A phenylalanine on a helix sits among the hydrophobic side chains of this site, with charged residues, several of them arginines, around the edges. The target is a DOD-type homing endonuclease domain-containing protein from Candidatus Taylorbacteria, possibly just one domain of it, and the binder is a three-helix miniprotein of 67 residues.

Target sequence: MSKELRRVFLRAFFNDEGSVYFIGKRRAIRGYQHDGRILNLIQRLLRRLGIRSKVDMAYNEVTITRRRNLELFEKEINFSAGVCVNGNRSNSVWKHSFEKRELLRKMLASYR

Starting binder: DRERALGFVRFLLRRVTALSDAQVGQEAVEAARRVVERALRGVEAAEEKVESRSADRAFAFLERLLE

In silico complex, binder last:
Amino acid sequence: MSKELRRVFLRAFFNDEGSVYFIGKRRAIRGYQHDGRILNLIQRLLRRLGIRSKVDMAYNEVTITRRRNLELFEKEINFSAGVCVNGNRSNSVWKHSFEKRELLRKMLASYR
Amino acid sequence: DRERALGFVRFLLRRVTALSDAQVGQEAVEAARRVVERALRGVEAAEEKVESRSADRAFAFLERLLE
């Protein structure tokens, strides 16, 4: 029960506040939140699932890097179907609206 | 300030609503929803000091639920 609640909470957070960052060989999932208490909670919940992350209060973000952590994120949390990136943003790797979970899958496939 | 506290409590409510949609631990989730909704009403009606306490209580409840 508690583990499933953590997964659902984290999925909802990353659906809304998360982004897949995949430029060159730089691979990350980032989450933005102005309130540091929420960022610290997110980091603790990720740790409970075996996922290491970094909180940077100066940039209001939590960041997940490294292959093992990103693979665990996809396995334990992922993004929901139909949740898309904004394709018009300058930092977008894709020209069109694209599901965040598809970007994650492509990012992980790049590890082979 | 009041806008920041409203944003924080609205964030909590959205997350608790997602828990309800997953239909996991419904009694605990409904209790959390009531606490967060009360906090929202408190922030909407209150002076700065009461706003902070309402938001802190809602966060602590959610934190305990997810621990």

That phenylalanine is the target's F9, and the binder's first and third helices both meet it. Each step is compared with the baseline, the best design up to that point. All structures and binding effects here are computed, not measured, and may be mistaken.

Q: What happens when the binder takes R4L and L19F in helix 1, F59M in helix 3 and E67V at its tail?

A: It is predicted to bind far worse. In the baseline, R4 hydrogen-bonds to target H34, L19 rests on target L5, V8 and F9, F59 lies against target R37 and L41, and E67 makes backbone hydrogen bonds with target R6 and R48. The variant cannot be placed reliably, and no single change can be blamed.

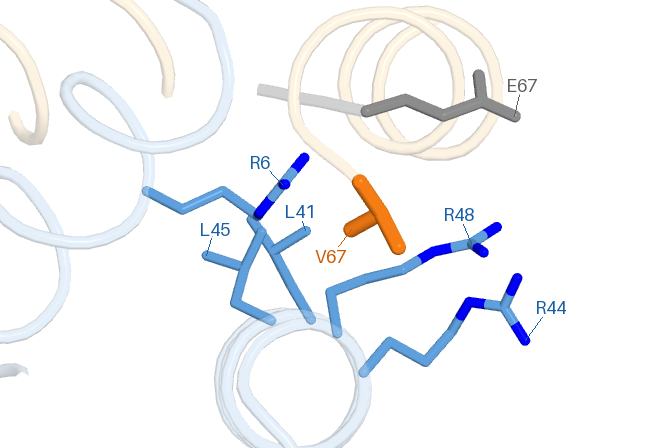
E67V is shown near target R6, L41, R44, L45 and R48, with the old side chain gray, the new one orange and target residues blue. Only one of the repeated predictions is pictured each time, with dashes for its possible hydrogen bonds; the discussion ignores those that don't recur across predictions.

Q: What does D56V, in helix 3, do?

A: It is predicted to weaken binding greatly. D56 forms a salt bridge with target R37, which valine cannot do. The variant's position is uncertain, but a greasy, branched side chain is plausibly a poor neighbour for that arginine's charge.

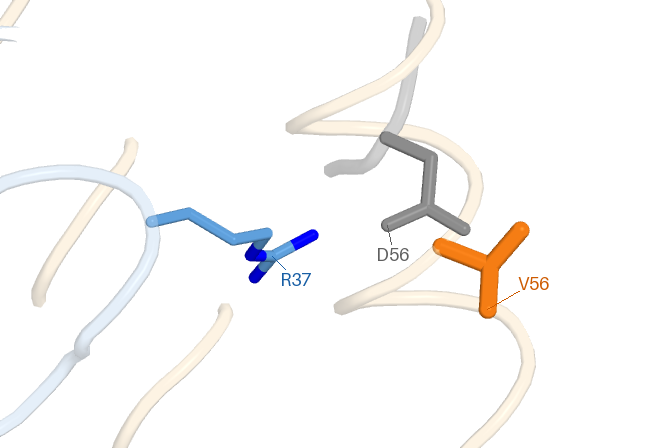
D56V appears beside target R37, with the variant laid onto the earlier design's pose.

Q: How about F59Y, one turn along the same helix?

A: This variant is predicted to bind worse. F59 lies against target R37 and L41. Tyrosine keeps the ring but adds a hydroxyl, which may be costly to bury there, though no dependable structure confirms it.

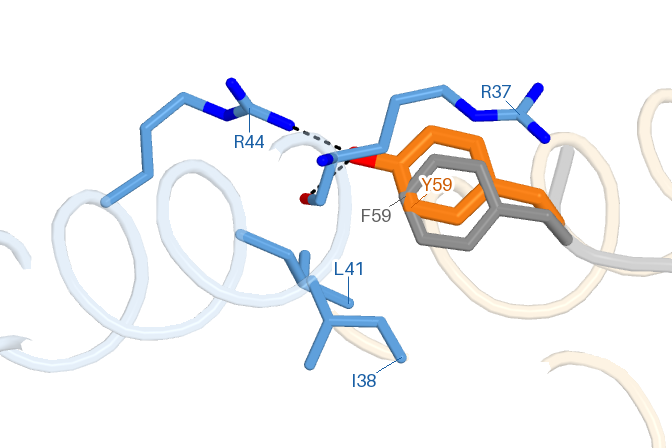
F59Y is drawn with target R37, I38, L41 and R44.

Q: And F11L, in helix 1?

A: Predicted binding weakens. The ring of F11 covers target F13 and I38. Leucine is hydrophobic too, but is smaller and lacks a flat face, so it may fill that space less well. Its own contacts are unresolved.

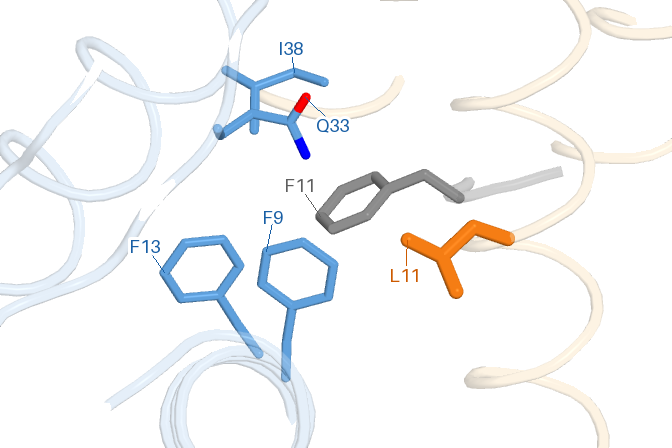
F11L is shown with target F9, F13, Q33 and I38.

Q: What follows from F8P, a turn earlier in helix 1?

A: The change is predicted to weaken binding. F8 touches target D35, R37 and I38, while the proline variant has no clear placement. Proline lacks the backbone hydrogen that a helix uses for bonding, so it probably disturbs this stretch.

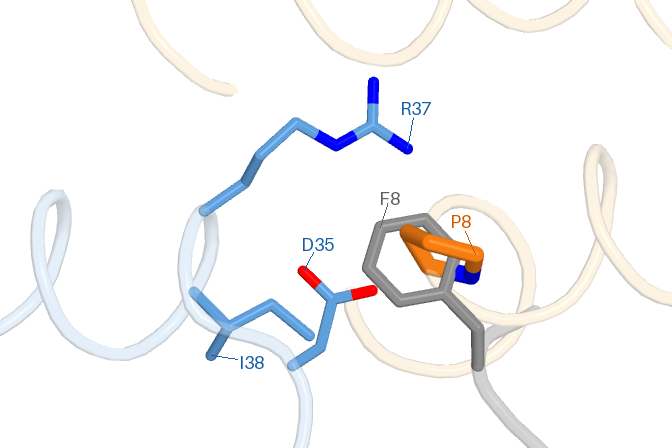
F8P appears with target D35, R37 and I38.

Q: How does L62M, in helix 3, fare?

A: It is predicted to bind worse. L62 sits against target F9. Where methionine would lie is uncertain, but its flexible, unbranched chain may fit the ring less snugly than leucine does.

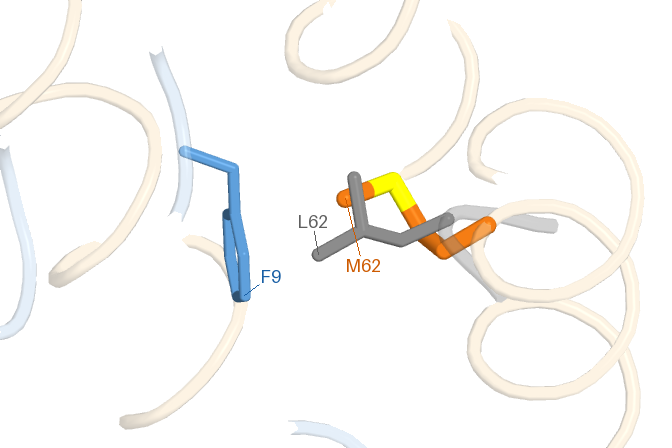
L62M is drawn beside target F9.

Q: What does R4L do on its own?

A: Alone, it is predicted to weaken binding. R4 leans on target H34 and hydrogen-bonds to it. Leucine's side chain cannot supply that bond, a likely reason for the loss, although the variant gives no trustworthy arrangement to inspect.

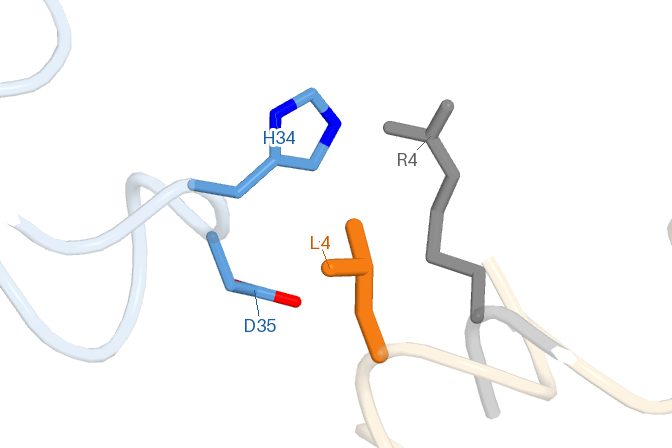
R4L is shown near target H34 and D35, overlaid on the earlier design's pose.

Q: Suppose R14T and R15E in helix 1 come with V24E in the following loop and L66Q in helix 3?

A: The result is predicted to bind much worse. In the baseline, R14 only grazes target D16, whereas R15 forms a salt bridge with it and lies along target F9, A12 and F13. V24 meets target E4 and L5, and L66 nestles against target L5, F9 and L45. The new glutamates may be repelled by the target's acids, and glutamine may suit the oily patch poorly. With no settled structure and all the changes arriving together, these remain guesses.

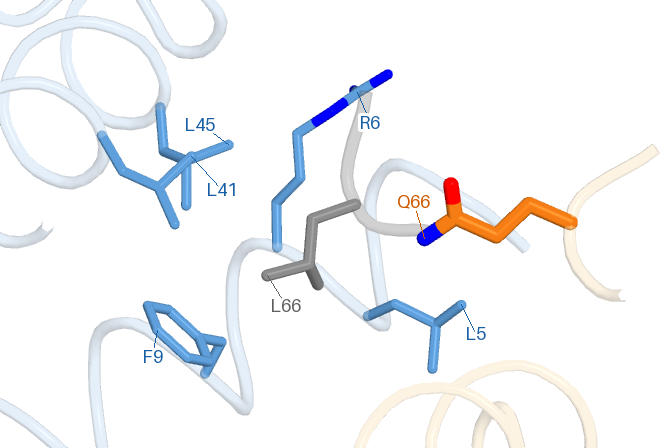
L66Q is overlaid on the earlier design's pose, with target L5, R6, F9, L41 and L45.

Q: What of R14S and L19A in helix 1, together with D56N and F59L in helix 3?

A: This set is predicted to weaken binding. It removes the charges near target D16 and R37 and shrinks the side chains facing target V8 and L41; the new contacts cannot be assigned. The setback is milder than with D56V alone, so a missing salt bridge is probably not the whole explanation for valine's effect.

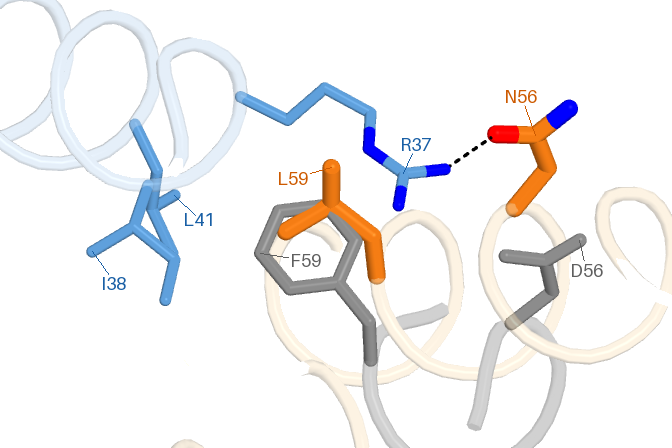
F59L and D56N appear with target R37, I38 and L41.

Q: What happens with F8L, in helix 1?

A: The design is predicted to bind far better, and it becomes the baseline. Where F8 touches target D35, R37 and I38, L8 keeps only I38. Elsewhere, binder F11 now reaches target F9, and binder E63 reaches target L41. A smaller side chain may let the helices settle more closely, and leucine, unlike the proline tried here, supports a helix well.

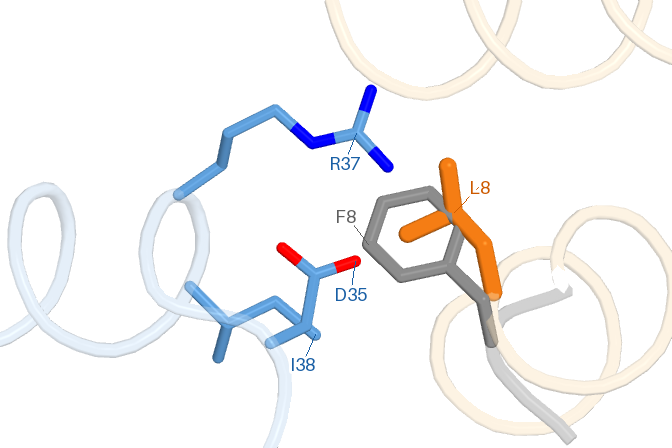
F8L is shown with target D35, R37 and I38.

Q: With L8 in place, what does G25D do in the loop after helix 1?

A: It is predicted to weaken binding sharply. G25 hardly reaches target M1, whereas D25 presses against it, so the contacts alone do not explain the loss. Perhaps the loop needs glycine's backbone freedom, or the charge is unwelcome there.

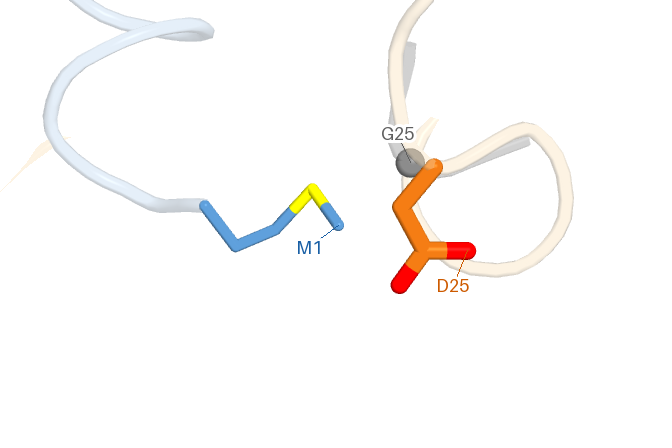
G25D is drawn beside target M1.

Q: How does R15Q, in helix 1, turn out?

A: It is predicted to strengthen binding greatly, and is carried forward with F8L. Q15 keeps the arginine's contact with target F9 but gives up its salt bridge to target D16. Meanwhile, binder R14 gains a salt bridge to target E17. One reading is that a neutral neighbour frees R14 to engage this acidic patch without a competing positive charge.

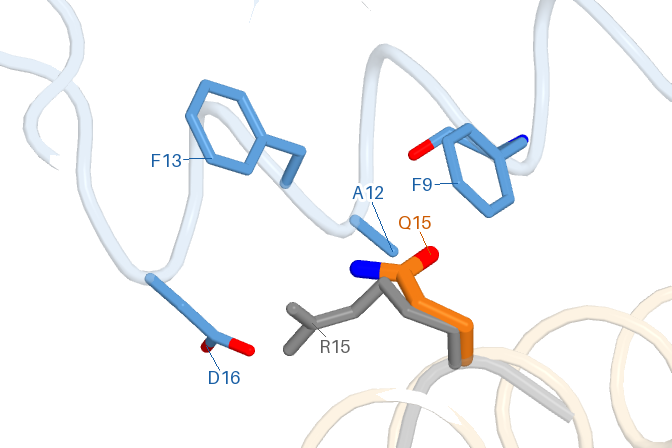
R15Q appears with target F9, A12, F13 and D16.

Q: And Q26P, at the start of helix 2?

A: Predicted binding stays about the same, and the change is not kept. Neither residue has a lasting contact with the target. Proline is often tolerated in the first turn of a helix, which may be why it costs so little here.

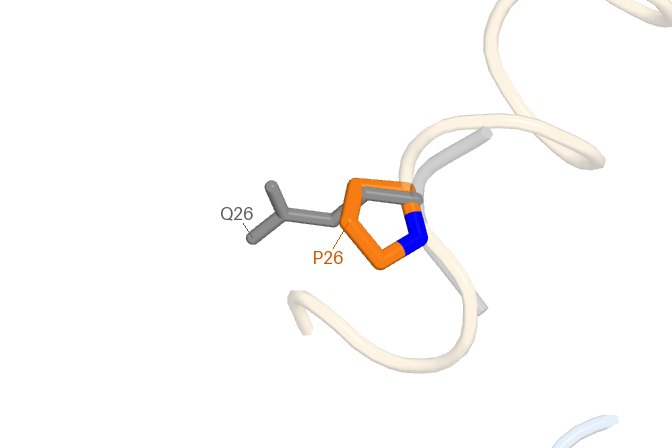
Q26P is shown with no target residue close enough to draw.

Q: What about A60D, in helix 3?

A: The variant is predicted to bind about as well, so the baseline stands. Neither alanine nor aspartate engages the target steadily. Binder E63 loses its contact with target L41, which suggests that this contact matters little.

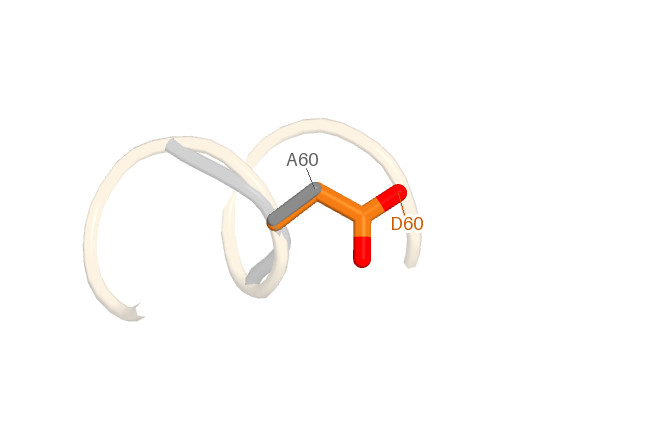
A60D is shown without target residues, as none lies near enough.

Q: What comes of F11V and L19I in helix 1, L62P in helix 3 and E67Q at the tail?

A: Together they are predicted to weaken binding severely. F11, L19 and L62 all touch target F9 in the baseline, and E67 now has a salt bridge to target R44. The variant finds no reliable fit. Reshaped packing around F9, a proline within helix 3 and the lost charge could each contribute, but this step cannot separate them.

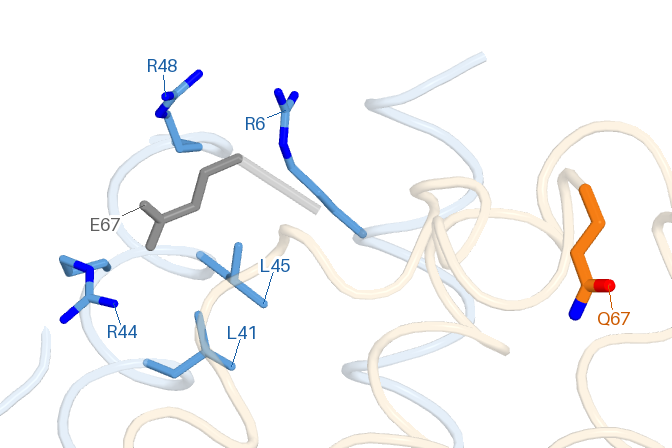
E67Q is laid onto the earlier design's pose, beside target R6, L41, R44, L45 and R48.

Q: What comes of Q23G in the first loop, A31R and G42V in helix 2, and E51S in helix 3?

A: This combination is predicted to bind better, and all of it enters the baseline. None of these positions holds a steady contact with the target before or after, so the contacts offer no explanation. An effect on the binder's own shape or stability is possible, with no one change singled out.

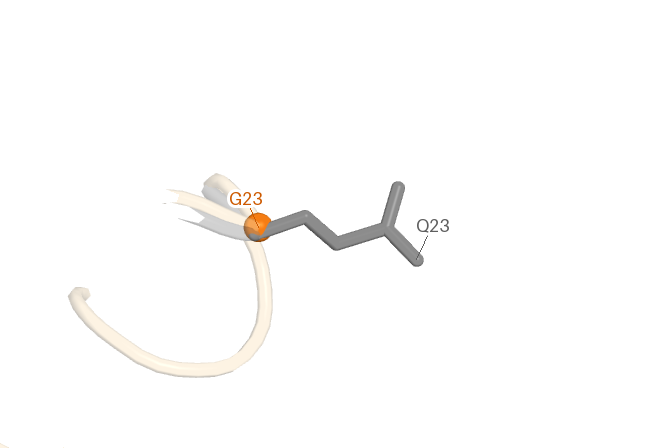
Q23G appears with no target residue near enough to include.

Q: How does E67Y, at the tail, compare?

A: It is predicted to bind worse and is left behind. E67 has a salt bridge to target R44 and backbone hydrogen bonds with target R6 and R48. Y67 lies against R44 and R48 and keeps the bond to R48, but loses the salt bridge and the bond to R6. Binder Q15 gains a hydrogen bond to the backbone of target F9, apparently too little to compensate. This arginine-rich edge seems to prefer an acid.

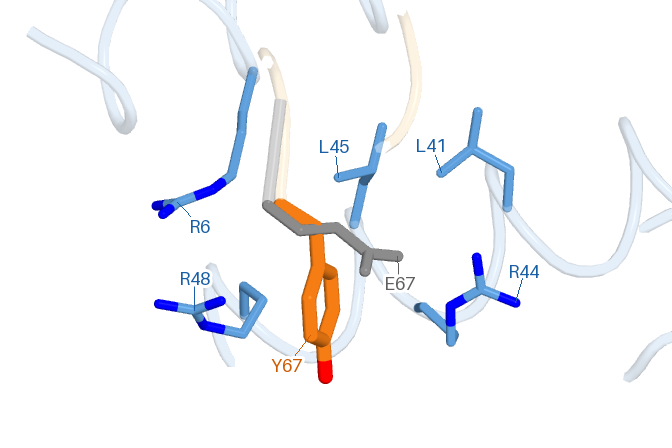
E67Y is drawn with target R6, L41, R44, L45 and R48.

The best design overall carries F8L, R15Q, Q23G, A31R, G42V and E51S. It is predicted to bind far better than the start, and its interface is modelled with confidence.

Final binder: DRERALGLVRFLLRQVTALSDAGVGQEAVERARRVVERALRVVEAAEEKVSSRSADRAFAFLERLLE

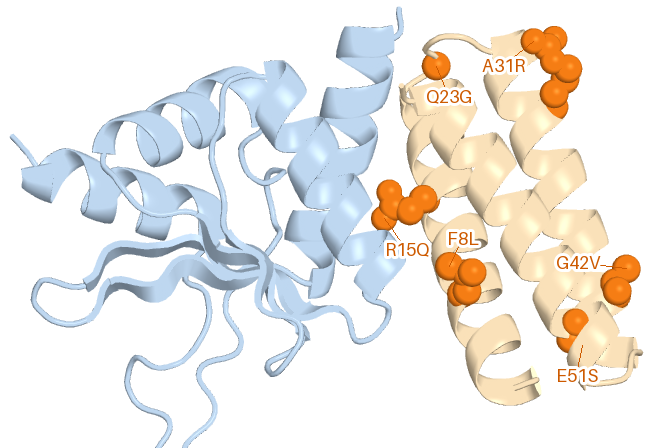
The whole final complex is shown with the target pale blue, the binder pale orange and the side chains that differ from the start as orange spheres.

The predictions favor a binder that surrounds target F9 and its neighbours with closely fitting hydrophobic side chains. Binder F11, L19, L62 and L66 meet F9 itself, A22, V24 and L65 extend the cover over target V8 and L5, and L8 and F59 meet target I38. Shape appears to matter as much as greasiness: position 8 does best with leucine, while 11 prefers phenylalanine to leucine, 59 phenylalanine to tyrosine, and 62 leucine to methionine.

Around that core, the favored design pairs binder R14 with target D16 and E17, binder D56 with target R37, and binder E63 and E67 with target R44, while position 15 does better with neutral glutamine than with arginine. Arginine is preferred to leucine at position 4 in the starting design, though its contact with target H34 is absent from the final interface. The predictions argue against proline within the contacting helices, aspartate in place of the loop glycine at 25, and trading the acids at 56 or 67 for hydrophobic or aromatic side chains.